Replacements in a minibinder against CcmA

A lone cysteine sits in the loop between two strands of the binding site on CcmA, a cell shape determination protein from Burkholderiaceae. The starting design is a 90-residue minibinder. Every structure and every verdict on binding here comes from computation, and none from experiment.

Target sequence: MAAAPAVQLAPSTPQFEPAAREPVSHGYRIEGKELVIDHQAEDIRHVLQGQCAIQGAIEILAGGLYFAGSLPKGTINIPNGTLILAEGAEISAEISVKRLFNLGAIQASTVTAADLLVNWGRIDAKEVATVSLRNGGTLVAEHIRYGDMDSSGVLQGNLARTS

Starting design: MSKKKRLGFEIELPDLRLNFELEVDEDSDLRVEIEPDGGNGLELKIYDDDGDEFLNFRYSFDDDDDDDDDSYLEFISDKDDKTFRLRFKR

Structure prediction before any mutation:
């Protein structure tokens, strides 16, 4: 069954004001078929959106990124933070992040989410690597390396548990 | 045949480095705006004279910097308006 992820930032109000101090240990929840992401718990500090294609390198050393655009060529490196790819985002880039929430479409050689990969969109890759994999969308790769996994969506590739 | 142009952006802030190009129509007249976004952030917008928004970048940090009046954001464009730099200076 294909996932129907919720569009979290489409017409939503800015949720980056420090109004809530309650830590959310999960950073996300699943409500039916929808993925709901707590941007404050994921420490999202940066927002990049727009109607045109972006080509290049994104390197973030502190805080997370919400991306709602098109990156047809480039790299994303967020070794200490979270990347959220909005529904409608189209990424053709090498991705290396700590935590990845994908509601969009990724085509890459390598997608690495060191701690957690939550996919409610589409990933086409050669290699996907993470510790915790949660798939409610479509993930197709030649090789998928994981520590633990839960998939309610389409998962295709050579699976290798790394722990 | 519609022709495109590429605009370069080099953004260097305390915890973030962006190097990218935007591809827009050759005849686009773009406006680049940079404004404070609360006490701990900024907003960079790129839009055309029809109001179509090509890029909205919001940056926020939560570190307390020392109160120093010498820190500022430096915005630089090249002579042809094809490369734009945003840099935090102290």
């Amino acid at each position: 069954m294909a996932a129907a992820p919720a569009v979290q930032l489409a017409p939503s109000t800015p949720q980056f004001e420090p109004a809530a101090r309650e830590p959310v240990s999960h950073g996300y929840r699943i409500e039916g078929k929808e993925l709901v992401i707590d941007h404050q718990a994921e420490d999202i500090r940066h927002v990049l959106q727009g109607q045109c294609a972006i080509q290049g390198a994104i390197e973030i050393l502190a805080g997370g990124l919400y991306f709602a655009g098109s990156l047809p060529k480039g790299t994303i490196n967020i070794p200490n933070g979270t990347l959220i790819l909005a529904e409608g985002a189209e990424i053709s880039a090498e991705i290396s992040v700590k935590r990845l929430f994908n509601l969009g479409a990724i085509q890459a050689s390598t997608v690495t989410a060191a701690d957690l990969l939550v996919n409610w969109g589409r990933i086409d890759a050669k290699e996907v690597a993470t510790v915790s994999l949660r798939n409610g969308g479509t993930l197709v790769a030649e090789h998928i390396r994981y520590g633990d996994m839960d998939s309610s969506g389409v998962l295709q590739g050579n699976l290798a548990r790394t722990s | 045949m519609s022709k495109k142009k590429r605009l370069g952006f080099e953004i260097e802030l305390p915890d973030l480095r962006l190097n990218f190009e935007l591809e827009v129509d050759e005849d686009s007249d773009l406006r680049v705006e940079i404004e404070p976004d609360g006490g701990n952030g900024l907003e960079l917008k790129i839009y055309d004279d029809d109001g179509d928004e090509f890029l909205n970048f919001r940056y926020s940090f939560d570190d307390d910097d020392d109160d120093d009046d010498d820190s500022y954001l430096e915005f630089i464009s090249d002579k042809d308006d094809k490369t734009f730099r945003l840099r935090f200076k102290r």

The binder lays a strand along each side of the cysteine, C52. In strand 2, binder R17, N19 and E21 make backbone hydrogen bonds with target E59, A57 and Q55. In strand 5, binder F54, N56, R58 and S60 do the same with target Q51, Q49, V47 and R45. Each trial is compared with the incumbent, the best design so far, and replacements always refer to the binder.

Trial 1, D15E+L16N+F20L+E21Q, gives a large predicted loss, with no reliable placement on the target. In the incumbent, loop residue D15 bonds to the backbone of target L61, while L16 rests against target H46 and I60, and F20 against I54. A polar asparagine beside I60 is a plausible culprit, though it is not tested alone.

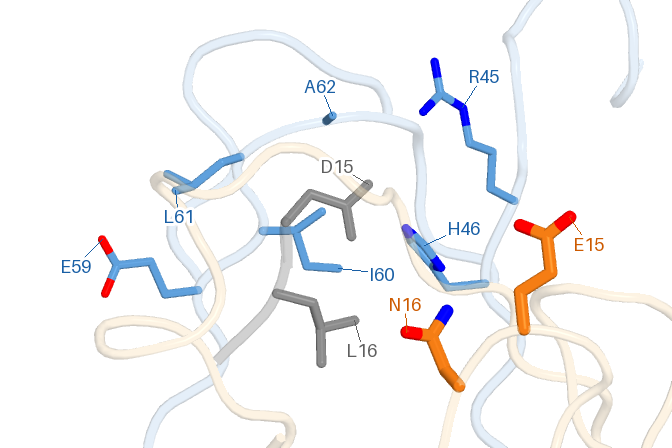
D15E and L16N, laid onto the earlier pose near target H46, I60, L61 and A62, with old side chains gray, new ones orange and target residues blue. These views use one predicted model apiece and draw its polar contacts as dashes; the description keeps to bonds found in a majority of the models.

Trial 2, R17Y+L18Y+L22I+L55R, badly underperforms in silico and yields no dependable complex. Binder R17 gives up its salt bridge with target E59, and the leucines touching target I58, C52, I54 and L48 all change. Putting a charged arginine against L48 may be especially costly.

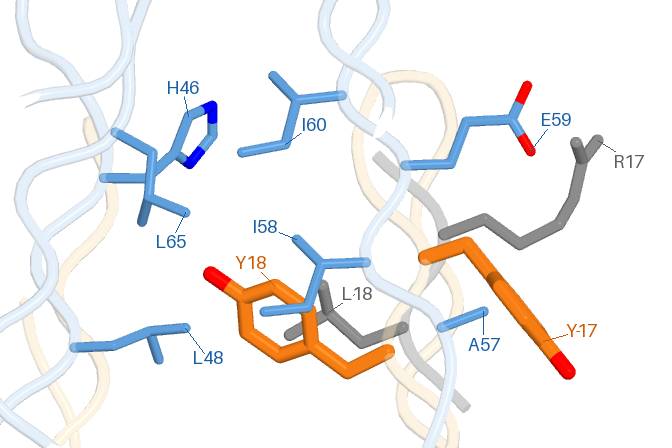
L18Y and R17Y near target I58, E59 and I60.

In trial 3, L16Q+F57L is expected to hurt greatly. The binding arrangement becomes uncertain once L16 turns polar and F57, the strand 5 neighbor of target L48, shrinks. Either change could leave hydrophobic target surface poorly covered.

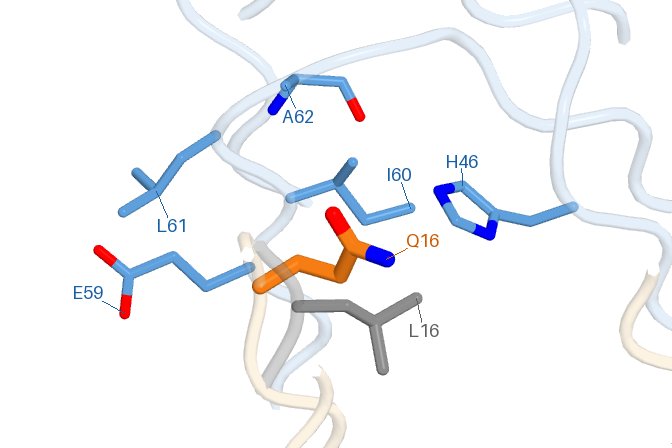
L16Q near target H46 and I60.

Trial 4, R6A+R17Q, is expected to be a much weaker binder, and it finds no trustworthy position. R6 in strand 1 only grazes target Q55, so the likelier cause is at R17, where neutral glutamine cannot form the salt bridge with target E59.

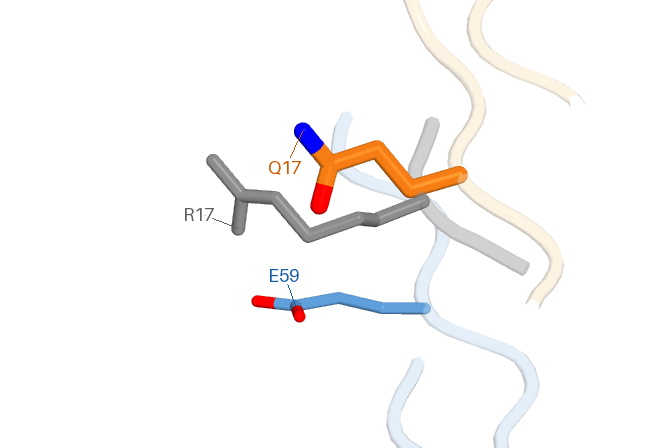
R17Q beside target E59.

Trial 5, L16I+L18I+F61Y+D62E, brings a predicted loss. The isoleucines still meet target H46, I60 and I58, and E62 keeps the salt bridge with target R45 while also leaning against it. Loop position 61 has no lasting target contact with either ring. These contacts leave the loss unexplained.

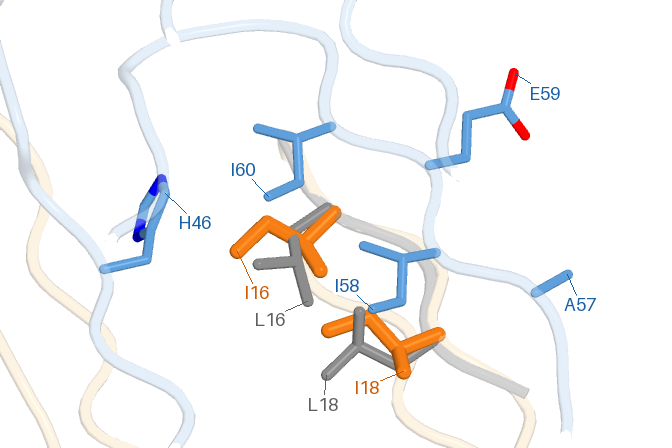
L16I and L18I near target H46, I58 and I60.

With R6L+E23P, trial 6 underperforms by a wide margin in silico. L6 drops the faint contact with target Q55, and position 23 goes from brushing target C52 and A53 to brushing A53 and Q55. Such small shifts say little, but proline lacks a backbone NH and may distort strand 2.

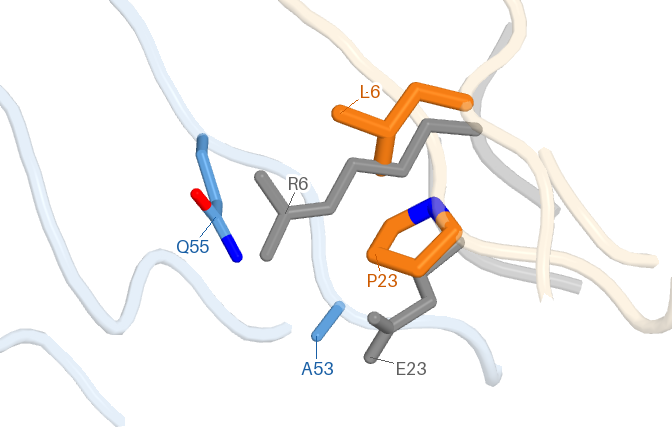
E23P and R6L near target A53 and Q55.

Trial 7, E23P+E53D, is another large predicted loss, this time without a credible docked structure. Binder loop residue E53 has only light contact with target G50 and Q51 in the incumbent. The proline shared with trial 6 is the natural suspect, although it never appears alone.

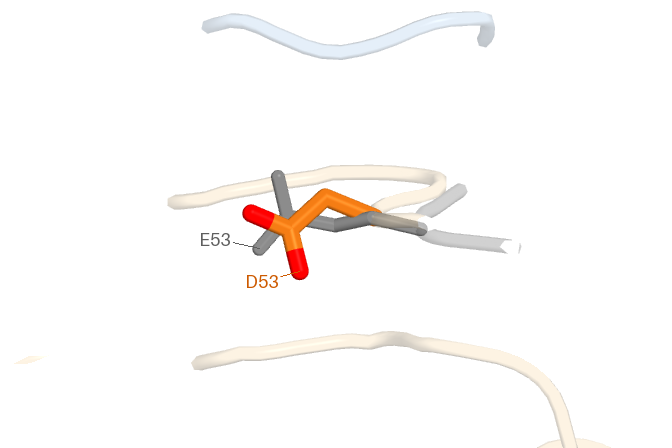
E53D, with no target residue close enough to be drawn.

Trial 8, F54L+S60E, gives a large predicted gain and becomes the incumbent. L54 keeps the side-chain contact with target C52 and the backbone bond with Q51, and adds a backbone bond with C52. At the other end of strand 5, E60 retains its contacts with target R45 and gains a hydrogen bond involving the backbone to H46. The smaller leucine may let the chains sit closer, and glutamate suits an arginine's surroundings, but the credit cannot be divided.

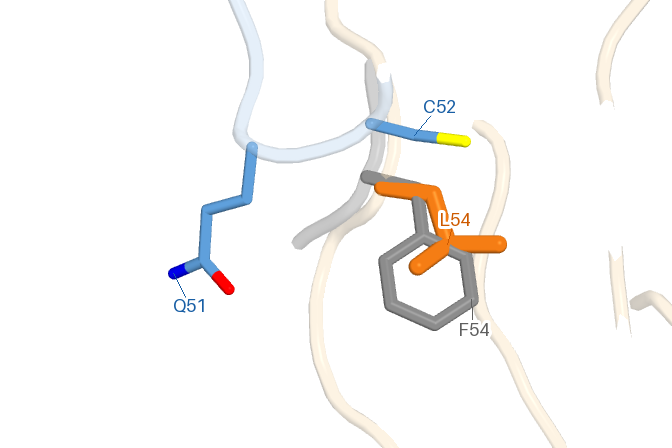
F54L beside target Q51 and C52.

In trial 9, F57Y+R58A is expected to hurt severely. Y57 stays against target L48 and gains a hydrogen bond to H46. A58 keeps its backbone bond with target V47 but no longer covers that valine. Elsewhere, binder E60 loses its packing with R45 and its bond to H46, and D15 its packing with L61. The new hydrogen bond apparently cannot offset these losses.

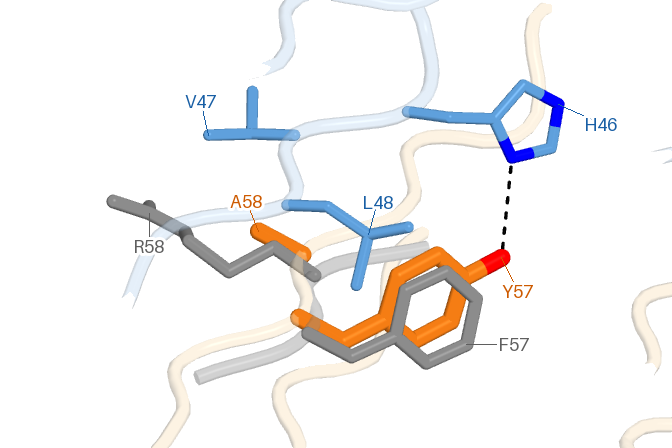
R58A and F57Y near target H46, V47 and L48.

Trial 10, R6E+L22D+E23A+L55A, is expected to be a far weaker binder and has no reliable bound arrangement. Aspartate puts a charge where L22 meets target C52 and I54, while alanine removes most of the side chain touching L48. Both probably matter more than the glancing contacts at positions 6 and 23.

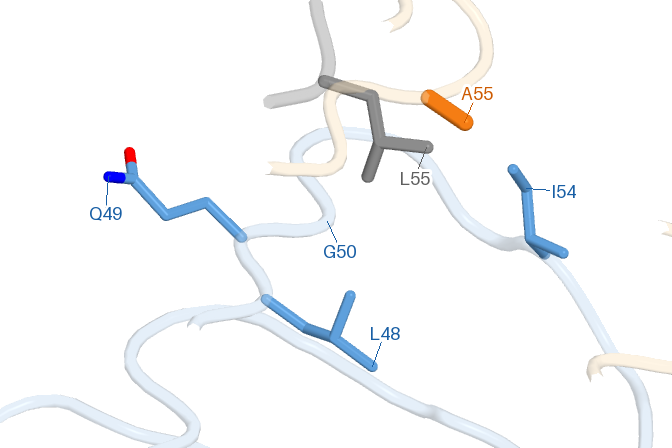
L55A near target L48 and I54.

Trial 11, D15L+L55E, underperforms heavily in silico, leaving the complex unresolved. Leucine changes the loop beside target L61 and A62, and glutamate brings a charge to L48. Arginine, alanine and glutamate at position 55 have all accompanied large predicted losses, suggesting a need for hydrophobic bulk.

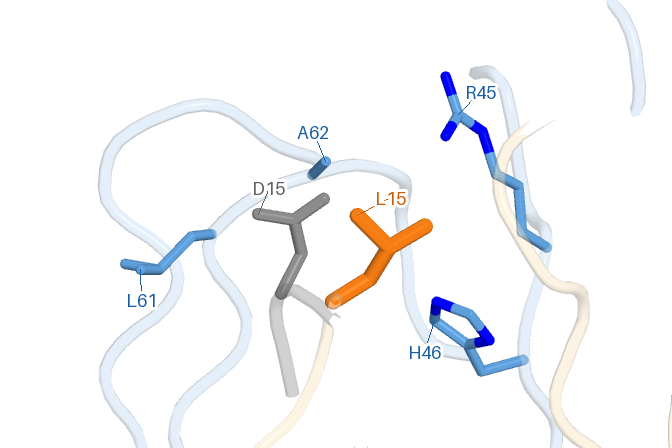
D15L, laid onto the earlier pose, near target L61 and A62.

In trial 12, D15N+E60D produces a predicted loss. N15 preserves the contacts with target L61 and A62, and D60 those with R45 and H46. Binder L54, however, loses its side-chain contact with target C52. That may contribute, but how these replacements cause it is unclear.

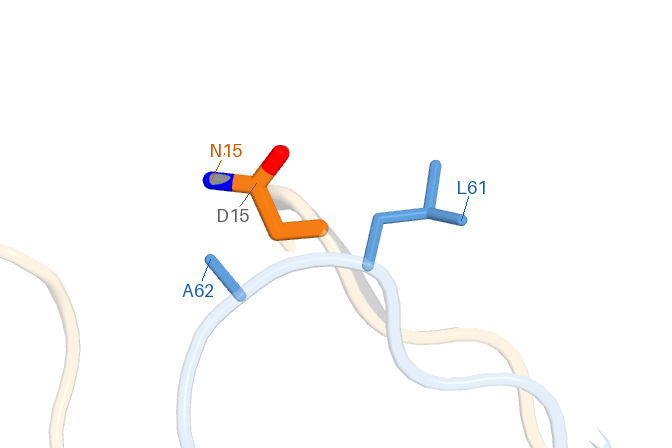
D15N beside target L61 and A62.

Trial 13, G39D+R58E, leaves predicted binding about level, and the incumbent stays. Loop position 39 has no persistent target contact before or after. E58 keeps both the backbone bond and the packing with target V47. Since alanine loses that packing, the length of this side chain may matter more than its charge.

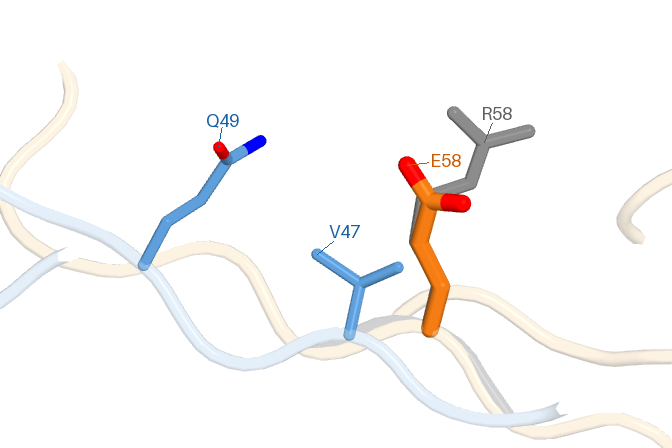
R58E near target V47 and Q49.

Trial 14, L18F+F20G+F57H+R58E, is expected to hurt sharply, and no convincing complex emerges. R58E is tolerated in trial 13, which points toward the others. Phenylalanine may crowd target I58, glycine leaves no side chain for I54, and histidine is a more polar partner for L48.

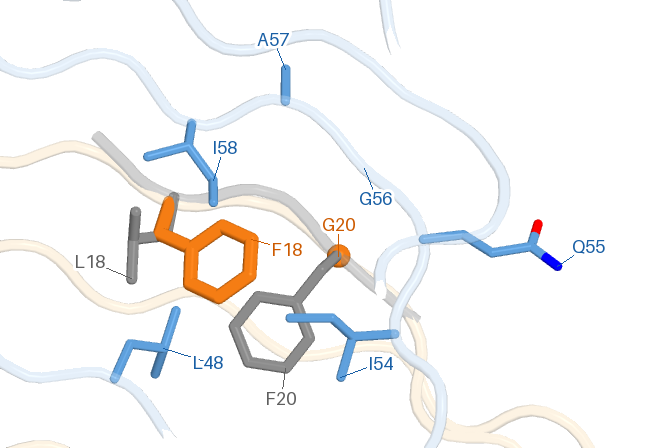
L18F and F20G near target I54, G56 and I58.

Trial 15, F20L+D81G, performs about the same in silico and is not kept. L20 lies against target G56, whereas F20 reaches I54, and binder E23 gains a backbone bond with target A53. Loop position 81 makes no steady contact either way. Leucine thus seems acceptable at position 20, and is unlikely to explain trial 1 by itself.

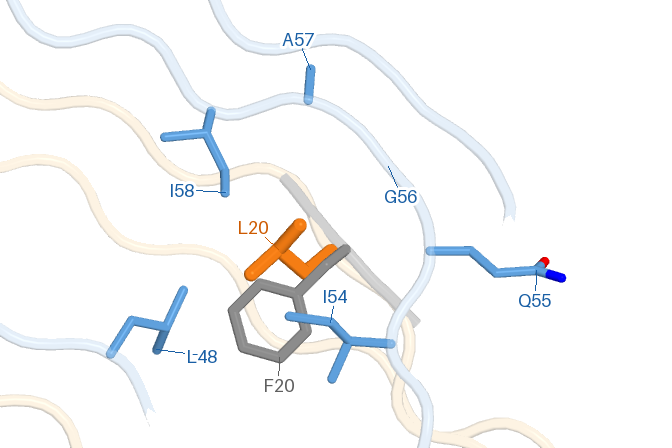
F20L near target I54 and G56.

Trial 16, L18F+E23D+L55R+E60Y, shows a large predicted loss, with the binder's placement uncertain. It again sets a ring against target I58 and a charge against L48, and also removes the glutamate beside R45. Any of these could contribute, while E23D alters only a marginal contact.

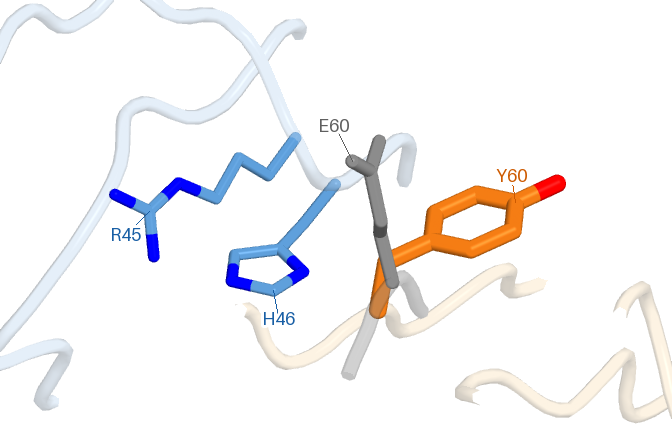
E60Y, laid onto the earlier pose, near target R45 and H46.

Trial 17, K4M+L22M+D52N+I76T, outperforms the incumbent in silico and replaces it. M22 keeps the contacts with target C52 and I54. Binder N52 now grazes target Q51, and neighboring E53 gains a backbone bond with that glutamine. Positions 4 and 76, in strands 1 and 6, have no stable target contact. A flexible methionine or a neutral asparagine may help the loop settle, but no replacement is isolated.

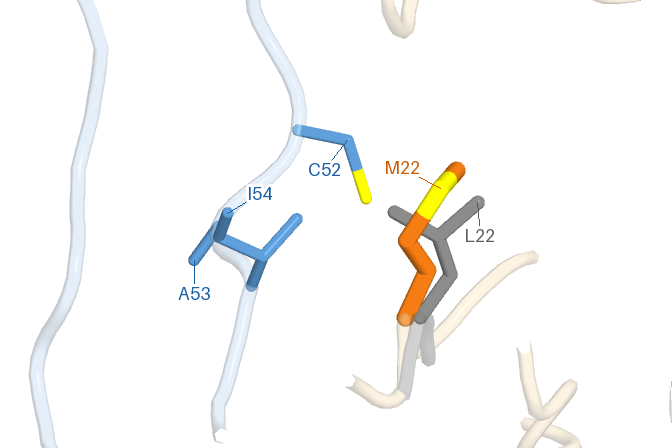
L22M near target C52, A53 and I54.

The design from trial 17 is the best overall. It carries F54L+S60E and K4M+L22M+D52N+I76T, has a confidently modelled interface, and is expected to be a much stronger binder than the start.

Final design: MSKMKRLGFEIELPDLRLNFEMEVDEDSDLRVEIEPDGGNGLELKIYDDDGNELLNFRYEFDDDDDDDDDSYLEFTSDKDDKTFRLRFKR

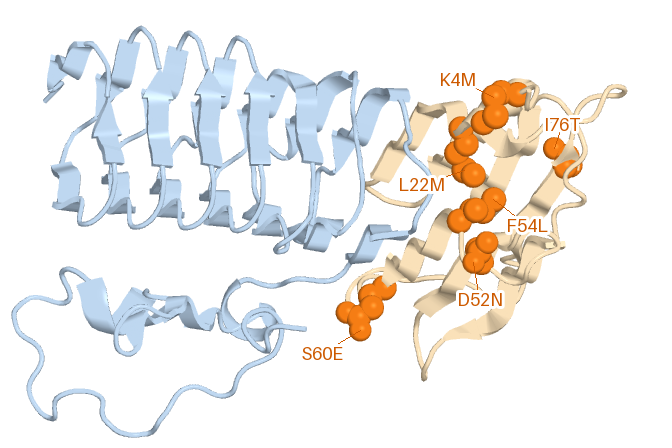
The whole final complex, with the target pale blue, the binder pale orange and side chains that differ from the start as orange spheres.

The predictions favor a binder that pairs its backbone with both target strands and continues that pairing into the loop at Q51 and C52. Hydrophobic side chains carry the packing: L16 against target H46 and I60, L18 against I58, phenylalanine or leucine at 20 near I54 and G56, M22 and L54 around C52, and L55 and F57 against L48. The favored design also keeps Y59 against target H46 and D15 beside L61 and A62. Charges complement the target, with binder R17 opposite E59, and E60 and D62 near R45. Position 58 appears to need a side chain long enough to cover V47, of either charge.

The predictions disfavor polar or very small residues at the hydrophobic positions, rings at 18, proline at 23 and removal of the R17 salt bridge. Because every trial combines replacements, these preferences remain inferences.